Reading a minibinder's interface with a deaminase

The surface this binder covers spans helices, strands and loops of a CMP/dCMP-type deaminase domain-containing protein from Pseudomonadales. The binder is a helical miniprotein of 81 residues.

Target sequence: MTDDTDKAFLQQAIQLAIESVDEGGAPFGALVVHNGNVIARAGNRAKLDCDPTAHAEVAAIRMAGRMLRSAHMPEATLYASCEPCPMCLAATHWARIPRTVFAAPQETANRAGFADGNIAEQLYGQTHAVRPEQLGLTQIELENSAAPFQAWLKKHDLPPY

Starting binder: SHGLSPEEREEYEEAYEISLFLLARMIMRTILGEDVEAYDDEDERAKVAAFLAGLSPEEMEMFMEALPLNVAVYLERKRAQ

Predicted starting complex, target first:
């Protein structure tokens, strides 16, 4: 079942996000799957590396391209612990990745203090007609989707959700 | 490995070897168009070994970082059968 496979990879992305917090990074994780195999994985290292583009999705895409020796990955799927920001979504399209699956919605990240999810509105406005599935996005809600953000809030002594 | 029963360790080691082969085969098919077939064929395992031996240190590090996730997926699928 494609849905069960997607859930398994999403759980791994959530675990990567939790590991990212443990390592001092932001609570985001991503992996790239190509023909059923994980070829790249990453957490968010933007703060640790002083690199505003070092989001988990971008890092995973860069690694996947290196492993496959290609800028284009039309047979890949990106799995992200959280809804990709406009930069990360654009990176998936630049890489020709046709499908991105994510667990936590942007609202969850916003509540934890990662409110950069409004950038899409700033760039394109509120009346964008394109549906998420037309952008290659699929959300699968998981019971533990918020776990990385809860770990981050706890580590930084901030009120829980 | 530490804290695993002998049976669990053997299962993990087998899953590790199969997952390593499958990951490398997929990469070889993508990069080289290489027709690498079955894990249980000695010639095919040798092709994979040669490919891995040719990876740069950076490529090997990326490969090794992805491998445990593939082992986990393999084990989950096997146990669900």

Every structure and binding change here is a computational prediction, not an observation. Each variant alters the working design, the best binder so far, and its replacements carry forward only if it improves on that design.

With isoleucine 31 to tyrosine and leucine 69 to threonine, would the binder be predicted to hold more firmly?

Result: No, less firmly. Binder Ile31 originally rests against target Leu68 and Arg69, and binder Leu69 against target Gln12, Val38 and Arg41. The variant cannot be placed reliably, and neither replacement can be blamed alone.

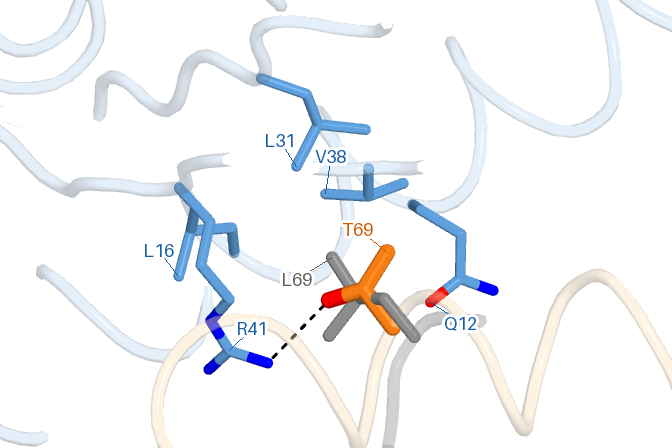
Leucine 69 to threonine near target Gln12, Val38 and Arg41, with the old side chain gray, the new orange and target residues blue. Dashes in these pictures mark polar contacts in a single prediction; the text counts only contacts that most of the models share.

What is the predicted binding outcome of asparagine 70 to histidine?

Result: A large reduction. Asn70, in the binder's third helix, hydrogen-bonds to the backbone of target Val38, a strand residue. Histidine leaves the binding arrangement uncertain, perhaps because its ring cannot reproduce that bond's geometry.

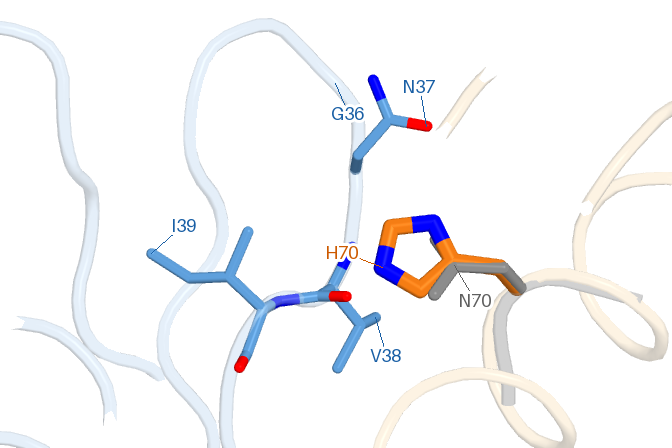
Asparagine 70 to histidine, overlaid on the earlier pose beside target Asn37 and Val38.

Up, down or flat: where does predicted binding go with isoleucine 31 to tryptophan and asparagine 70 to isoleucine?

Result: Far down. No dependable complex emerges. Isoleucine's side chain cannot hydrogen-bond to target Val38, though bulky tryptophan beside target Leu68 may also contribute.

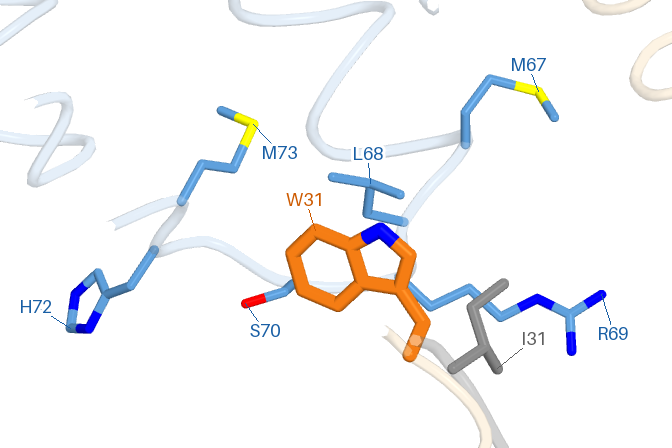
Isoleucine 31 to tryptophan, overlaid on the earlier pose near target Leu68 and Arg69.

Would isoleucine 31 to glutamate with glutamate 59 to tryptophan tighten the modelled hold?

Result: No, it loosens greatly. Both original residues touch target Arg69, binder Glu59 through a salt bridge. Disturbing both contacts with that loop may explain why the variant finds no clear position.

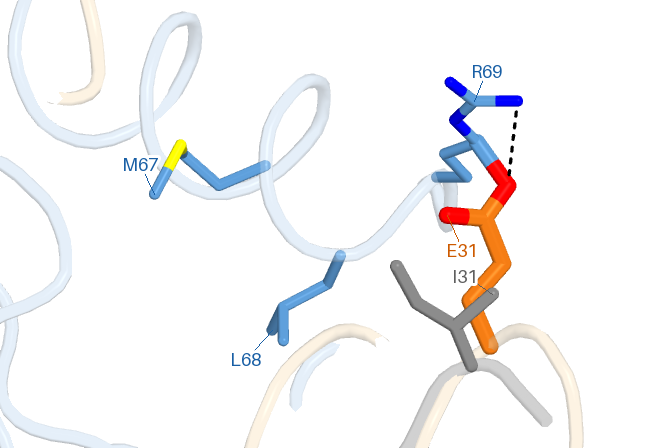
Isoleucine 31 to glutamate beside target Met67, Leu68 and Arg69.

What does leucine 69 to arginine do to computed binding?

Result: A large reduction. Leucine's packing partners include target Arg41, so a longer, positively charged side chain plausibly brings crowding and repulsion. The variant's placement is too uncertain to confirm this.

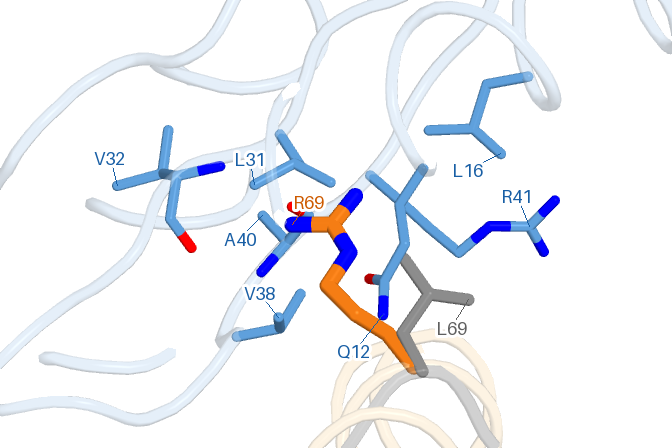
Leucine 69 to arginine, overlaid on the earlier pose near target Gln12, Val38 and Arg41.

Does glutamate 76 to tyrosine send predicted binding up, down or nowhere?

Result: Down. Neither residue at this third-helix position touches the target steadily. Binder Ile27 gains contact with target Leu68, but the contacts do not explain the decline.

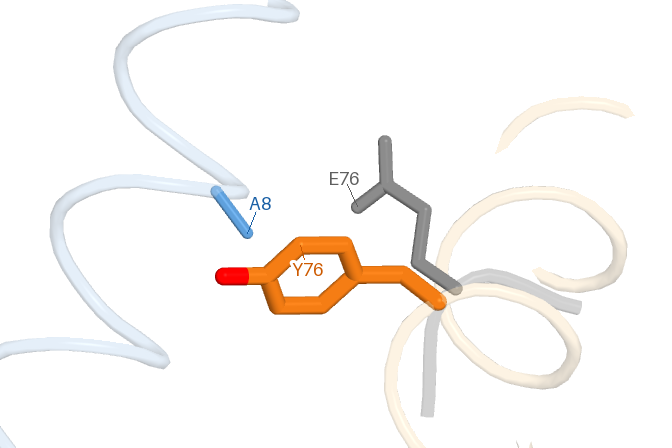
Glutamate 76 to tyrosine near target Ala8.

With isoleucine 27 to valine, is the binder expected to hold more firmly?

Result: No, about as firmly as before. This first-helix position keeps its contact with target Met67 and adds target Leu68. A smaller branched hydrophobic residue seems tolerated, but the working design retains isoleucine.

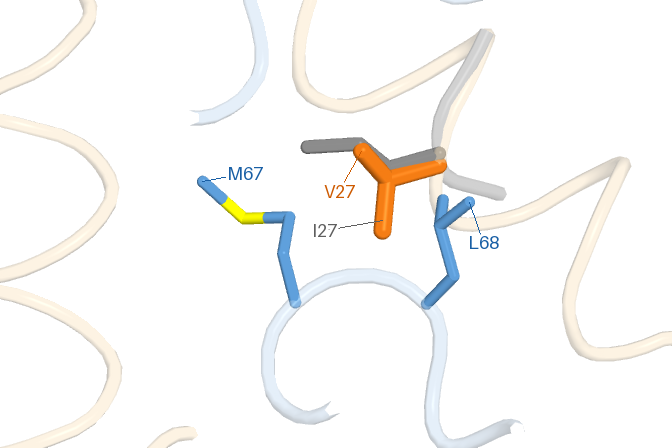
Isoleucine 27 to valine beside target Met67 and Leu68.

What is the modelled binding outcome of isoleucine 27 to proline with phenylalanine 63 to aspartate?

Result: A large reduction. Both original residues lie against target Met67, and the variant has no trustworthy fit. Proline may distort the binder's first helix, while aspartate puts charge beside a nonpolar partner.

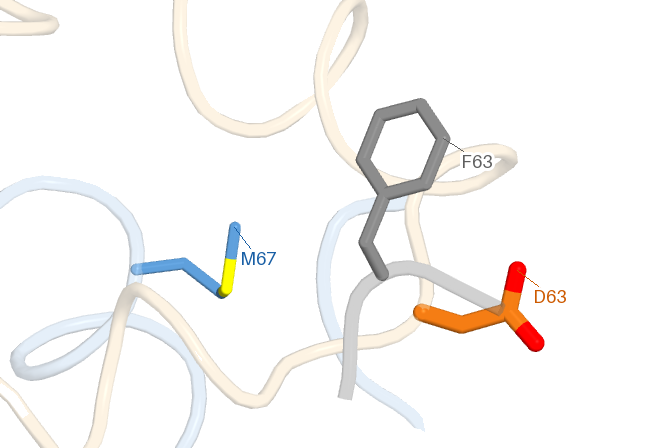
Phenylalanine 63 to aspartate, overlaid on the earlier pose beside target Met67.

Up, down or flat: how does computed binding respond to glutamate 59 to tyrosine and phenylalanine 63 to arginine?

Result: Sharply down. The pair removes the acid that meets target Arg69 and the ring that covers target Met67. Either loss could explain why the binder no longer settles convincingly.

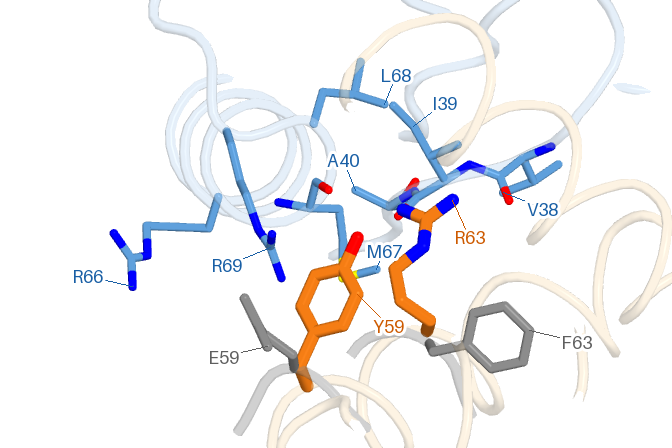
Glutamate 59 to tyrosine and phenylalanine 63 to arginine, overlaid on the earlier pose near target Met67 and Arg69.

Would alanine 66 to threonine with proline 68 to alanine give a firmer predicted hold?

Result: No, a weaker one. Binder Ala66 sits against target Ile39, while binder Pro68 has no lasting contact. Threonine's hydroxyl may suit that nonpolar spot poorly, or losing proline may reshape the helix; the uncertain structure leaves both possible.

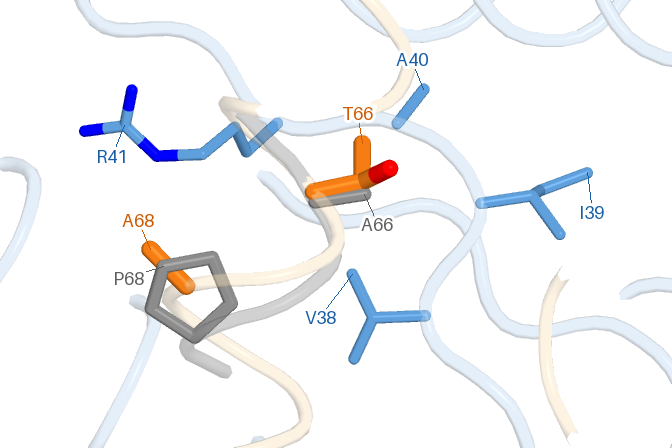
Alanine 66 to threonine and proline 68 to alanine near target Val38 through Arg41.

What happens to predicted binding with leucine 23 to isoleucine?

Result: A large reduction. Leu23, in the binder's first helix, only grazes target Asn37, Val38 and Ile39, so its contacts hardly explain the loss of a reliable fit. Branching nearer the backbone might disturb the helix.

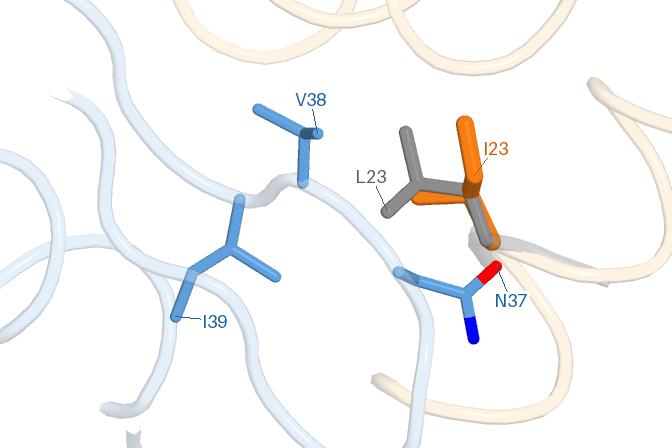
Leucine 23 to isoleucine beside target Asn37, Val38 and Ile39.

Is modelled binding up, down or flat after methionine 26 to serine?

Result: Up. Methionine, in the first helix, leans on target His34, Asn35 and Asn37. Serine still touches Asn37 and hydrogen-bonds to both the side chain and backbone of His34, suggesting that a small hydroxyl suits this polar patch. Nearby packing shifts too: target Met67 gains binder Leu55 and Glu59 but loses binder Phe63. Ser26 joins the working design.

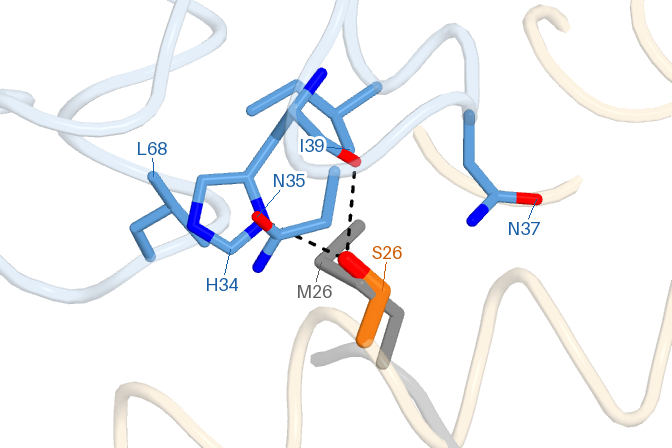
Methionine 26 to serine beside target His34, Asn35 and Asn37.

With leucine 55 to tryptophan and leucine 69 to aspartate, would the computed hold be firmer?

Result: No, less firm. Binder loop position 55 touches target Met67 either way. Aspartate keeps leucine's packing partners, adding a salt bridge to target Arg41 and a hydrogen bond from its own backbone to target Gln12. The cost of partly burying a charge may outweigh these gains, although tryptophan could also be responsible.

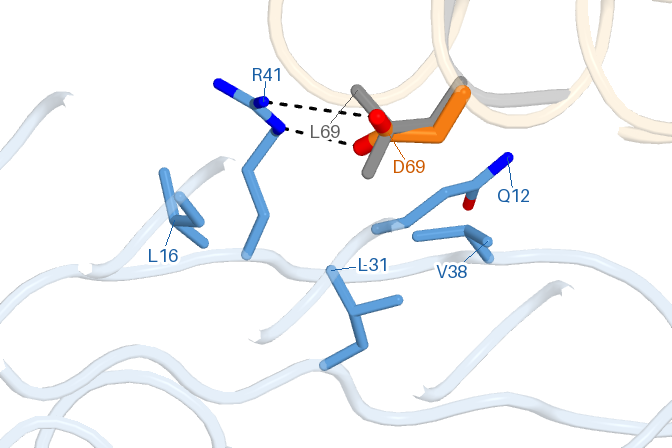
Leucine 69 to aspartate beside target Gln12, Val38 and Arg41.

What is the predicted binding outcome of threonine 30 to arginine with glutamate 65 to alanine?

Result: An improvement. Binder Thr30 hydrogen-bonds to target His34 and touches target Leu68. Arginine lies along both and reaches further, bonding to target Ser70 and the backbone of target His72, and forming a salt bridge with target Glu75. Binder Glu65 only brushes target Arg41, whereas alanine's backbone hydrogen-bonds to it. Either replacement may help, and both carry forward.

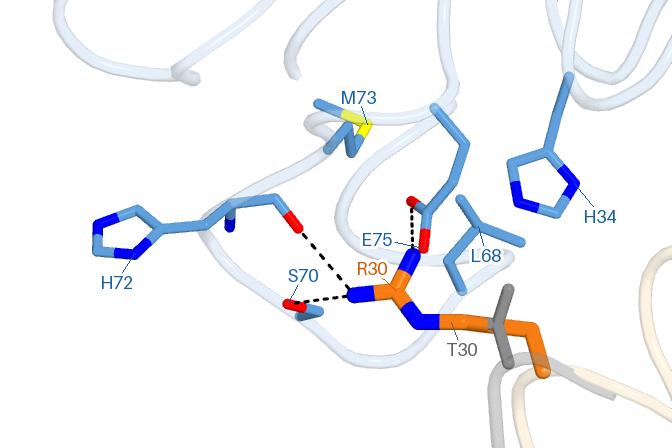
Threonine 30 to arginine among target His34, Ser70, His72 and Glu75.

Up, down or flat: where do leucine 22 to serine and alanine 66 to valine take expected binding?

Result: Up. Binder Leu22 scarcely reaches target Asn37, but serine hydrogen-bonds to it through side chain and backbone, and the backbone of binder Leu23 joins in. Valine extends alanine's contact with target Val38 and Ile39 to Ala40 and Arg41, apparently filling space along the strand. Both enter the working design, their separate contributions unknown.

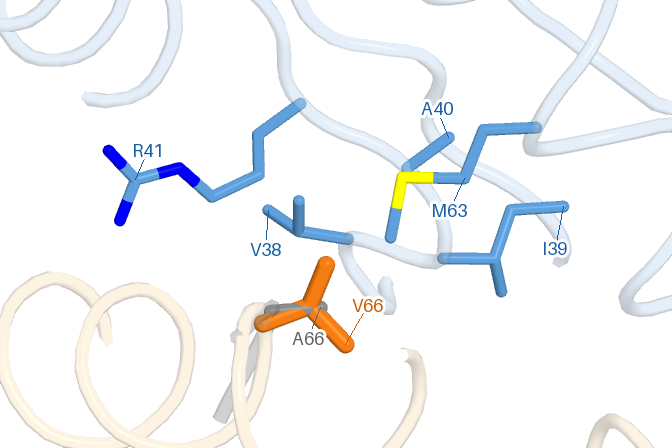
Alanine 66 to valine beside target Val38, Ile39, Ala40 and Arg41.

Would isoleucine 31 to aspartate strengthen the predicted hold?

Result: No, it weakens. Packing against target Leu68 and Arg69 disappears, and binder Arg30 loses its links to target Ser70, His72 and Glu75. Isoleucine may therefore help position its neighbour, and it stays.

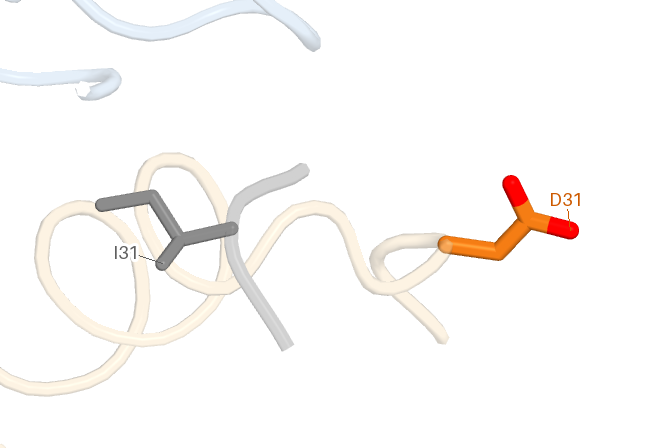
Isoleucine 31 to aspartate, with the old binder overlaid on the new pose and no target residue near enough to draw.

What does asparagine 70 to arginine do to modelled binding?

Result: A large reduction. Asparagine nestles against target Asn37 and Val38, bonding to the latter's backbone. Arginine yields no reliable placement; it can donate hydrogen bonds but is probably too long for this one.

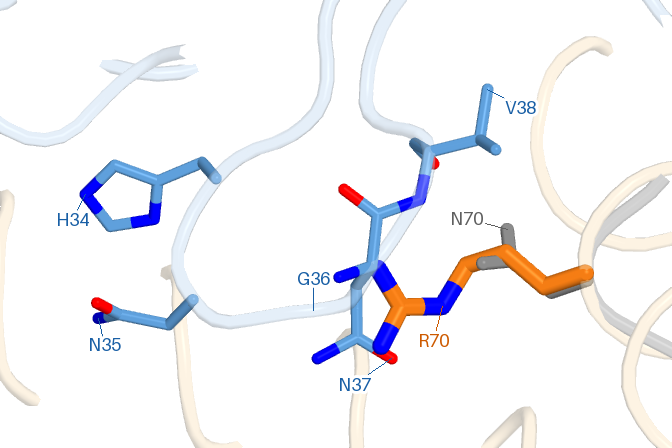
Asparagine 70 to arginine, overlaid on the earlier pose near target Asn37 and Val38.

The best design overall carries Ser22, Ser26, Arg30, Ala65 and Val66, and is predicted to bind far better than the start, with a confidently modelled interface.

Final binder: SHGLSPEEREEYEEAYEISLFSLARSIMRRILGEDVEAYDDEDERAKVAAFLAGLSPEEMEMFMAVLPLNVAVYLERKRAQ

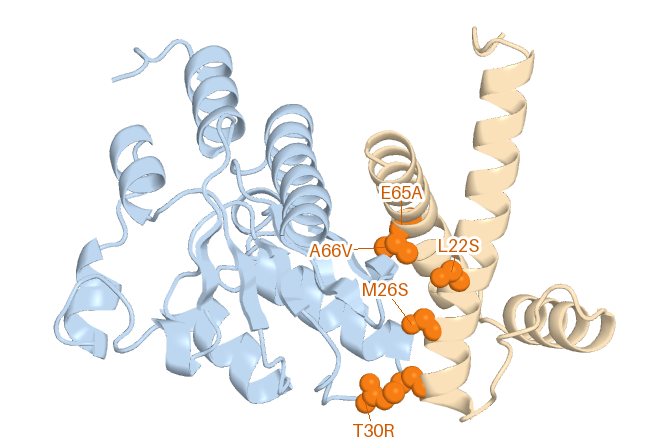
The whole final complex, target pale blue and binder pale orange, with side chains that differ from the start as orange spheres.

On the binder's first helix, the predictions favor small hydrogen-bonding residues at 22 and 26, facing target Asn37 and His34, and a long positive side chain at 30, reaching target Glu75. Hydrophobic residues at binder positions 27 and 31 cover target Met67 and Leu68.

On the third helix, they favor valine at 66, leucine at 69 and asparagine at 70 along the target strand from Asn37 to Arg41, with alanine at 65. Binder Glu59 supplies an acid for target Arg69, and binder Phe63 a nonpolar partner for target Met67. The preferences at binder positions 22, 30, 59, 63, 65 and 66 rest on paired replacements and are less certain.

The predictions discourage giving the binder charge at 69, acids at 31, larger residues at 70, isoleucine at 23 or tyrosine at 76.